# Reading a Binder Interface on a Heavy-Metal-Associated Domain

## The surface to be covered

The binder covers a face built from strand side chains, two loops and the edge of a helix. It belongs to the target, a heavy-metal-associated domain-containing protein from Bacillota. No experiment has tested any of what follows: structures and outcomes alike are computed predictions.

Target sequence: MTKVYLLKGLDCPNCSAKIEKEVGELDGVTSSTVNLMNQTLTVQAGTSVATSLLDTVTTIVHSHEPDVEVS

Starting binder sequence: SEEEEEEIIEERLKKFKEQAKKLKKYDPEELKAMLEKDLEKIKKIAEENDDDEELKIQAKIDERGYDVFKKVIEEDS

Co-folded model of the target and the binder:
């Protein structure tokens, strides 16, 4: 399954790289890419991960940028 | 409809351009490399999920947005 998250307010290249890496390291995630310019995170993952993915992604994003809104 | 899709893409590209201007304080070659990696990944994800229209739109935005980014950094060189 695939999800595209909007990371409203994301404006830091180092934070973007860390978020991309940490999300890609999550169990069940096969691909992770952040586009800093359109402020998106695209995740390819197994269907068993889907129910908790938003909460986990939000936690990761806020650990680097607490002011970024994830939707 | 194709008209609604194009409006979505145009709105996203406008925001892409605004973001590119905001981030001119960073190294443009670093930002360019990040965008190139994203474009490669998003194209592969969309190819592997060829029935997902949202991914196809996202790949178009990232590809066209990369062209916009290059123009933004060229105007200041």
């Amino acid at each position: 399954m695939t999800k595209v998250y909007l990371l409203k307010g994301l404006d830091c290249p180092n934070c973007s790289a860390k978020i991309e890496k940490e999300v890609g390291e999550l169990d069940g995630v096969t691909s992770s890419t952040v586009n800093l310019m359109n402020q998106t995170l695209t995740v390819q993952a197994g269907t068993s991960v889907a129910t908790s993915l938003l909460d986990t992604v939000t936690t990761i994003v806020h650990s680097h940028e607490p002011d970024v809104e994830v939707s | 409809s194709e008209e609604e899709e194009e409006e979505i893409i145009e709105e996203r590209l406008k925001k892409f351009k605004e973001q590119a201007k905001k981030l001119k304080k960073y190294d443009p070659e670093e930002l360019k490399a990040m965008l190139e990696k994203d474009l490669e990944k998003i194209k592969k994800i969309a190819e592997e999920n060829d029935d997902d229209e949202e991914l196809k739109i996202q790949a178009k935005i990232d590809e066209r947005g990369y062209d916009v980014f290059k123009k933004v950094i060229e105007e200041d060189s």

The binder is a 77-residue minibinder with three helices. At the start, Phe16, Gln19 and Leu23 of helix 1 gather around the target's Met37 loop, with Leu31 and Leu35 of helix 2 and Phe69 of helix 3 also on Met37. Asp38 and Lys41 of helix 2 reach the target's Thr33, Asn35, Ser32 and Glu20. On helix 3, Asp62 hydrogen-bonds to the target's Asn35 and Asn38, while Leu55 rests on its Thr2.

Each step below swaps one or two binder residues in the parent sequence, meaning the best design so far.

## Around target Met37 and Gln44

Step 1. Is the Leu23 to His variant, changed on helix 1, worse at binding the target than the parent sequence?

Result: Yes, it is predicted to be worse, so the parent stays. Leu23 packs against the target's Asp11, Leu36 and Met37. His23 keeps all three and adds hydrogen bonds to Asp11, but binder Gln19 loses its hydrogen bonds to the backbone of target Leu10 and Leu36. Perhaps a polar ring suits this largely greasy spot less well than leucine.

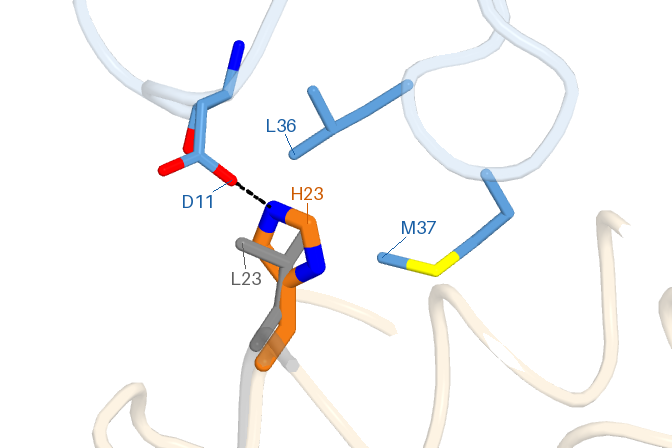
Close-up of Leu23 to His, with the old side chain gray, the new one orange and the target's Asp11, Leu36 and Met37 blue. The close-ups each come from a single predicted structure, whose polar contacts are dashed; the description keeps to bonds found in a majority of the models.

Step 2. Would you expect Asn49 to Tyr, in the loop after helix 2, to help this binder engage the target?

Result: No, it is expected to hinder engagement, and the parent is kept. Asn49 only brushes the target's Thr2 and Gln44, whereas Tyr49 packs on Gln44. Meanwhile binder Leu23 and Leu31 come off target Met37, and Asp38 loses its hydrogen bond to Thr33. The bulky ring may gain its own contact at the expense of better ones.

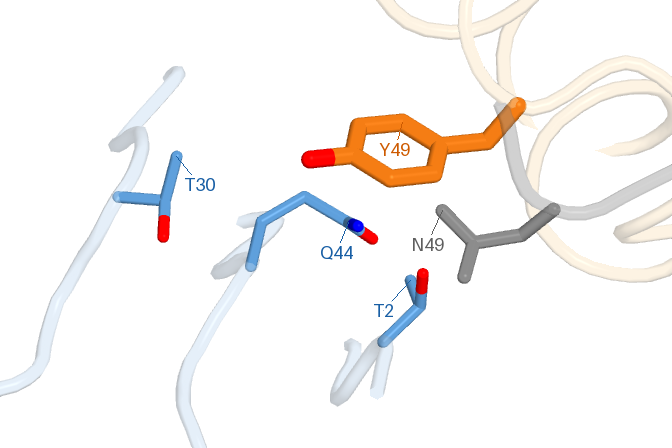
Close-up of Asn49 to Tyr near the target's Thr2, Thr30 and Gln44.

## The polar patch at Asn35 and Asn38

Step 3. I was wondering whether you might tell me if Glu10 to Gln on helix 1, together with Asp62 to Leu on helix 3, makes this a weaker binder of the target.

Result: Yes, a much weaker one by prediction, and the parent stays. Residue 10 has no steady contact before or after. Asp62 gives up hydrogen bonds to the target's Asn35 and Asn38, and Leu62 merely packs on both. Losing polar partners for two asparagines may contribute, but the swaps come together and neither can be blamed alone.

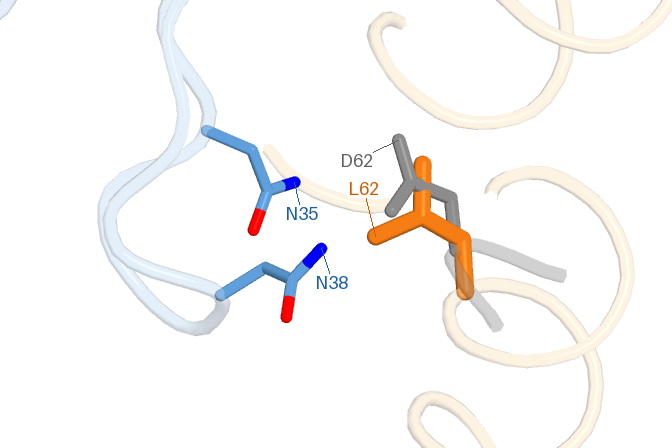
Close-up of Asp62 to Leu beside the target's Asn35 and Asn38.

Step 4. Does combining Arg12 to Lys on helix 1 with Glu30 to Leu at the start of helix 2 compromise binding relative to the parent sequence?

Result: Yes, the model expects it to, so the parent remains. Both positions lie at the margin: residue 12 grazes target Asn38, and residue 30 grazes Pro13 and Asn14, whichever side chain is present. Asp62 loses its packing on target Asn35, but the contacts don't really explain the drop.

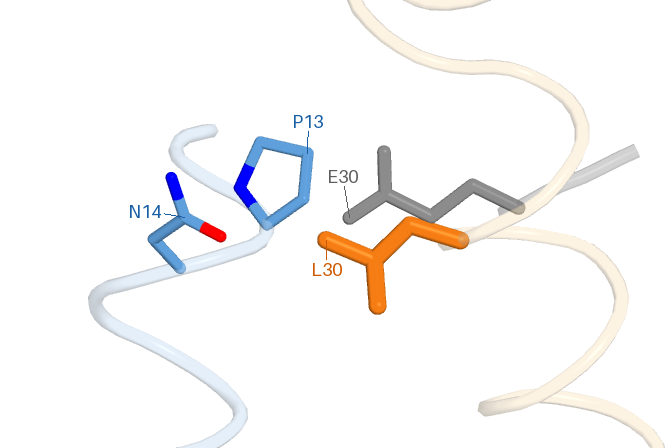
Close-up of Glu30 to Leu near the target's Pro13 and Asn14.

Step 5. Is the Asp62 to Thr variant worse at binding the target than the parent sequence?

Result: Yes, it is predicted to be far worse, and it is not carried forward. Thr62 keeps a hydrogen bond to target Asn35 but loses the one to Asn38, along with the packing. Binder Asp38 also loses its hydrogen bonds to the target's Thr33 and Asn35. Threonine is smaller and uncharged, so it probably replaces aspartate only in part.

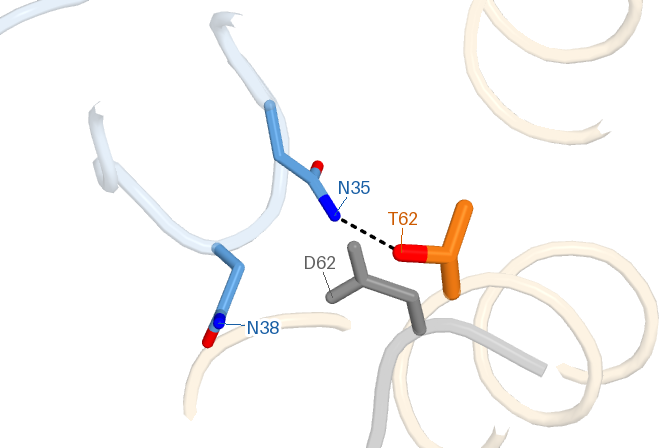
Close-up of Asp62 to Thr beside the target's Asn35 and Asn38.

Step 6. Would you expect Phe16 to Ile on helix 1, paired with Asp62 to Leu on helix 3, to help this binder engage the target?

Result: Yes, it is predicted to help, and this design becomes the new parent. Ile16 packs on the target's Met37 and Asn38, as Phe16 did. Leu62 trades the aspartate's hydrogen bonds for packing on Asn35, Met37 and Asn38. Elsewhere, Arg12 now hydrogen-bonds to target Asn38, Gln19 to Gln39, and Tyr26 to the backbone of Asp11. Added greasy contact with Met37 may help, though the pair can't be split, and Leu62 also appeared in the poor design of step 3.

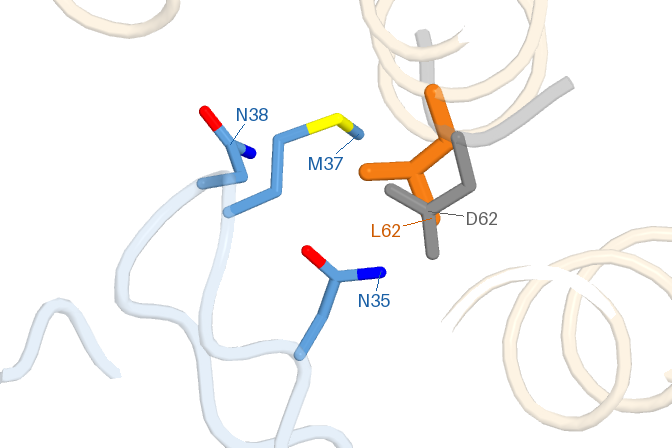
Close-up of Asp62 to Leu beside the target's Asn35, Met37 and Asn38.

## Asp38, Leu35 and the loop at Asp11

Step 7. I was wondering whether you might tell me if Asp38 to Ala, on helix 2, makes this binder a weaker binder of the target.

Result: Yes, weaker by prediction, so the parent stays. Asp38 packs on the target's Thr33 while sitting near Glu20, a like charge. Ala38 escapes that clash of charges and packs on Asn35 instead. Yet Arg12 loses its hydrogen bonds to target Asn38, and Lys41 its bond to the backbone of Ser32. Those polar losses may outweigh the relief.

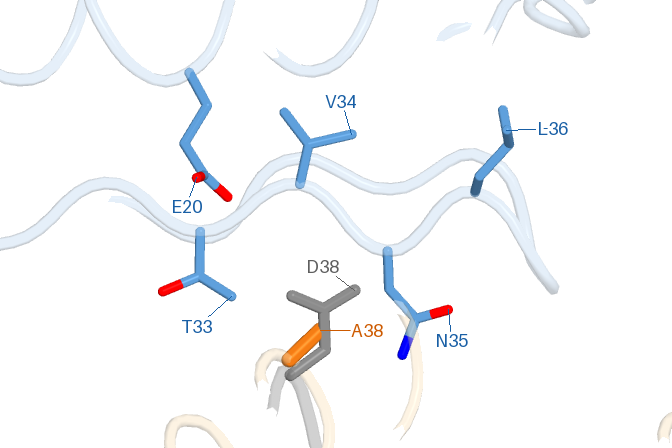
Close-up of Asp38 to Ala near the target's Glu20, Thr33, Val34, Asn35 and Leu36.

Step 8. Does joining Arg12 to Lys on helix 1 with Leu35 to Gly on helix 2 compromise binding relative to the parent sequence?

Result: Yes, severely, according to the prediction, and the parent is kept. Arg12 hydrogen-bonds to target Asn38, side chain and backbone; Lys12 makes no steady contact. Leu35 packs on target Met37, which Gly35 hardly reaches. Glycine has no side chain to fill that space, a likely part of the problem, but the two swaps aren't separated.

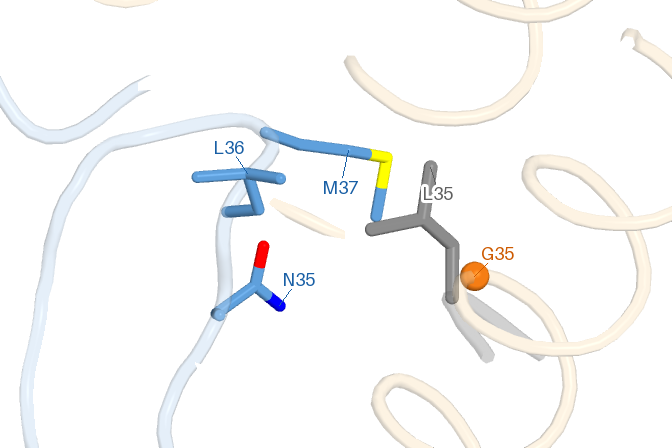
Close-up of Leu35 to Gly near the target's Asn35, Leu36 and Met37.

Step 9. Is the variant with Ile16 to Val on helix 1 and Tyr26 to Arg in the following loop worse at binding the target than the parent sequence?

Result: Yes, far worse by prediction, and the parent stays. Val16 still packs on target Met37 but no longer on Asn38. Tyr26 packs on Pro13 and hydrogen-bonds to the backbone of Asp11; Arg26 only skims that loop. Arginine lacks the aromatic ring that can lie against a proline, which may matter, though both swaps could contribute.

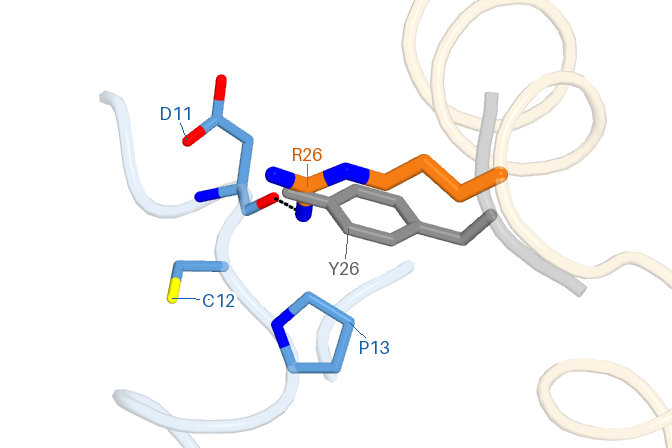
Close-up of Tyr26 to Arg near the target's Asp11, Cys12 and Pro13.

## The strand face: Thr2, Thr33 and Thr42

Step 10. Would you expect Leu55 to Met, on helix 3, to help this binder engage the target?

Result: Yes, it is predicted to help, and Met55 joins the parent sequence. Leu55 packs on the target's Thr2 alone; Met55 packs on Thr2 and Thr42. Asp38 also gains packing on target Asn35. The longer, flexible methionine probably covers more of the strand face.

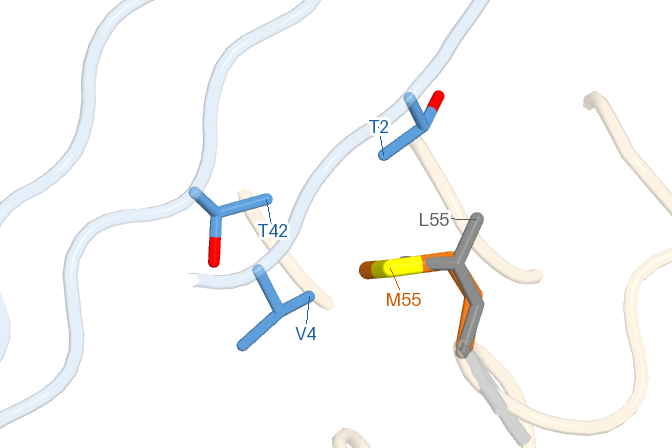
Close-up of Leu55 to Met near the target's Thr2, Val4 and Thr42.

Step 11. I was wondering whether you might tell me if Ile42 to Leu, on helix 2, makes this binder a weaker binder of the target.

Result: Yes, much weaker by prediction, so the parent remains. Ile42 packs on the target's Thr33 and Thr42, and Leu42 adds Asn35. Around it, though, Met55 comes off Thr42, Asp38 comes off Asn35, and Tyr26 loses its hydrogen bond to the backbone of Asp11. The two side chains are equally greasy, so their different shape may be what disturbs the neighbors.

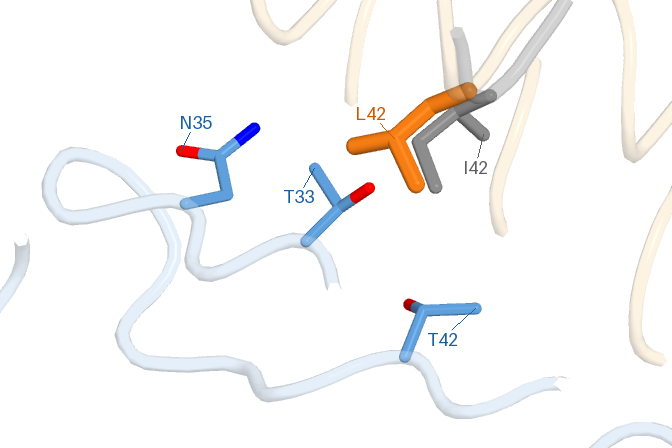
Close-up of Ile42 to Leu near the target's Thr33, Asn35 and Thr42.

## Met37 and its neighbors

Step 12. Does Leu35 to Ala on helix 2, with Tyr66 to Phe on helix 3, compromise binding relative to the parent sequence?

Result: Yes, it is expected to, and the parent is kept. Leu35 packs on target Met37, while the smaller Ala35 just grazes it. Residue 66 packs on Met37 as either Tyr or Phe. Lost bulk at position 35 is a plausible cause, but the pair is tested only together.

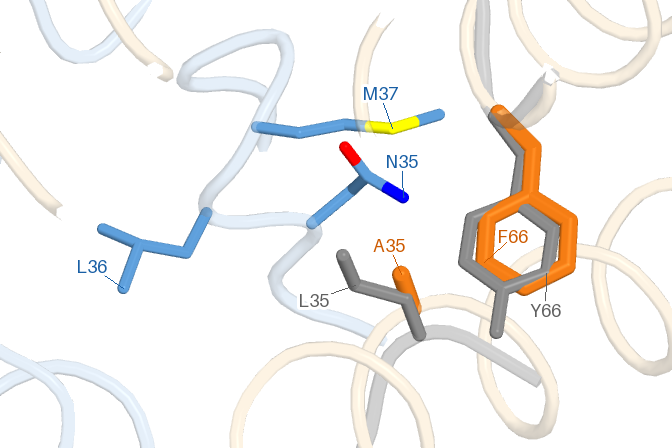
Close-up of Leu35 to Ala and Tyr66 to Phe near the target's Asn35, Leu36 and Met37.

Step 13. Is the variant with Leu31 to Phe on helix 2 and Asp52 to Glu in the next loop worse at binding the target than the parent sequence?

Result: Yes, far worse by prediction, so the parent stays. Leu31 lightly touches the target's Pro13 and Leu36; Phe31 packs firmly on Leu36. Residue 52 stays at the fringe of Thr2. Elsewhere, Asp38 loses packing on target Asn35 and Leu62 on Met37. The larger ring may crowd its surroundings, though the swaps can't be told apart.

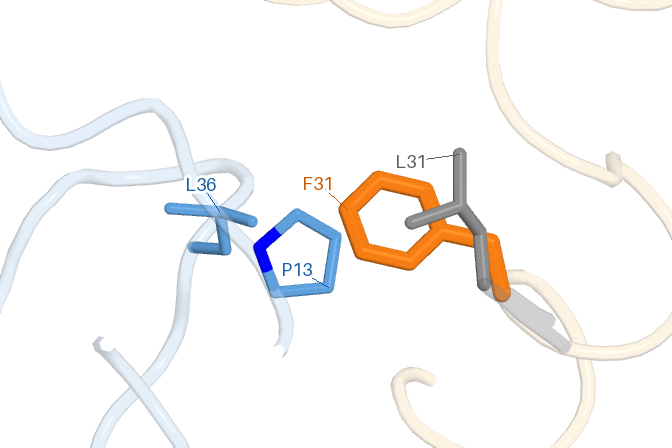
Close-up of Leu31 to Phe near the target's Pro13 and Leu36.

Step 14. Would you expect Ile45 to Met on helix 2, with Tyr66 to Phe on helix 3, to help this binder engage the target?

Result: No, it is predicted to hinder engagement, and the parent remains. Residue 45 packs on the target's Gln44 and residue 66 on Met37, both before and after. Met34 even gains packing on Leu36, so the contacts leave this result unexplained.

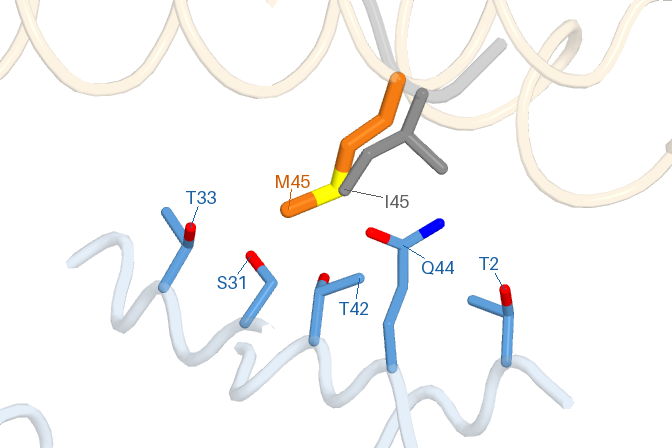
Close-up of Ile45 to Met near the target's Thr2, Ser31, Thr33, Thr42 and Gln44.

## Glu20 and the strand beside it

Step 15. I was wondering whether you might tell me if Leu35 to Ala plus Asp38 to Ala, both on helix 2, makes this binder a weaker binder of the target.

Result: Yes, much weaker by prediction, and the parent stays. Ala35 still packs on target Met37, and Ala38 keeps Asn35 but loses Thr33. Lys41 gains a salt bridge with Glu20, yet Leu62 comes off Met37 and Asn38. Two shortened side chains may leave the helix less well anchored.

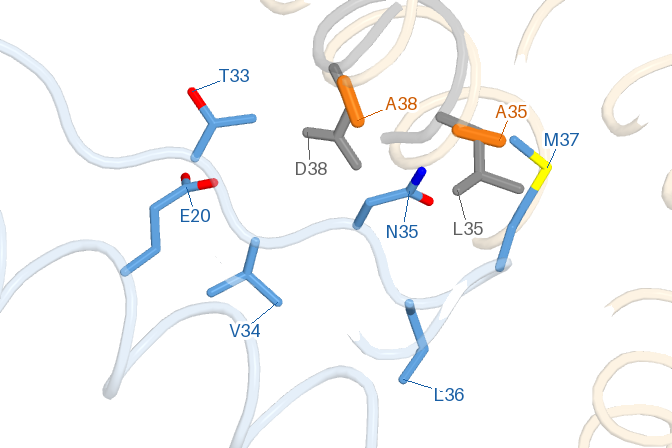
Close-up of Leu35 to Ala and Asp38 to Ala near the target's Glu20, Thr33, Val34, Asn35, Leu36 and Met37.

Step 16. Does Asp38 to Ala, combined with Ile45 to Met on the same helix, compromise binding relative to the parent sequence?

Result: Yes, heavily, by prediction, so the parent is kept. Met45 adds Thr42 to its packing on target Gln44, but Ala38 only grazes Thr33 and Val34. As in step 7, Arg12 loses its hydrogen bonds to target Asn38; Lys41 also loses its bond to Thr33. The lost polar contacts may cost more than methionine gains.

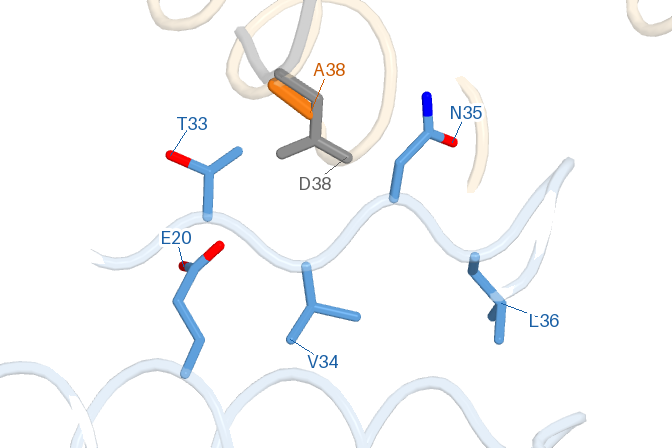
Close-up of Asp38 to Ala near the target's Glu20, Thr33, Val34, Asn35 and Leu36.

Step 17. Is the Lys41 to Arg variant, changed on helix 2, worse at binding the target than the parent sequence?

Result: No, it is predicted to be about equivalent, and the parent stays. Lys41 hydrogen-bonds to the target's Thr33 and the backbone of Ser32; Arg41 gives these up for a salt bridge with Glu20. Both side chains are positively charged, so one polar arrangement may simply offset the other.

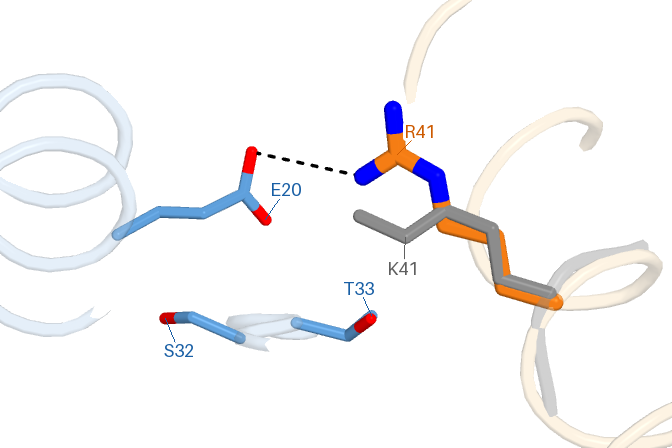
Close-up of Lys41 to Arg near the target's Glu20, Ser32 and Thr33.

The best design overall is therefore the parent from step 10, carrying Ile16, Met55 and Leu62.

Final binder sequence: SEEEEEEIIEERLKKIKEQAKKLKKYDPEELKAMLEKDLEKIKKIAEENDDDEEMKIQAKILERGYDVFKKVIEEDS

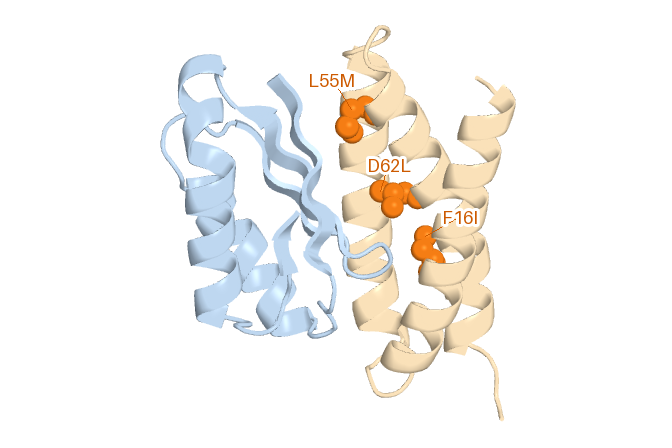
The whole final complex, with the target pale blue, the binder pale orange and the side chains that differ from the start shown as orange spheres.

## What this target wants from a binder

The predictions favor a greasy cluster around the target's Met37, with Ile16, Leu35, Leu62, Tyr66 and Phe69 all touching it. Leucine looks preferable at 23, and probably at 35, where Ala and Gly appear only in poorer pairs. Position 62 calls for care: Thr fares badly, while Leu does well with Ile16 but poorly with Gln10.

On the strand face, Ile42 and Met55 are favored over the leucines tried there. Keeping Asp38 is favored despite nearby Glu20, since Ala loses each time, alone or paired. A positive charge suits position 41, as either Lys or Arg. Arg12 and Tyr26 seem worth keeping for their hydrogen bonds to Asn38 and the Asp11 backbone, though their replacements were tried only in pairs.

What the predictions advise against is added bulk at 49 and, less certainly, at 31, and trimming side chains that reach the target. They also caution against judging a swap by its own contacts alone: several gain a contact locally while the neighbors lose theirs.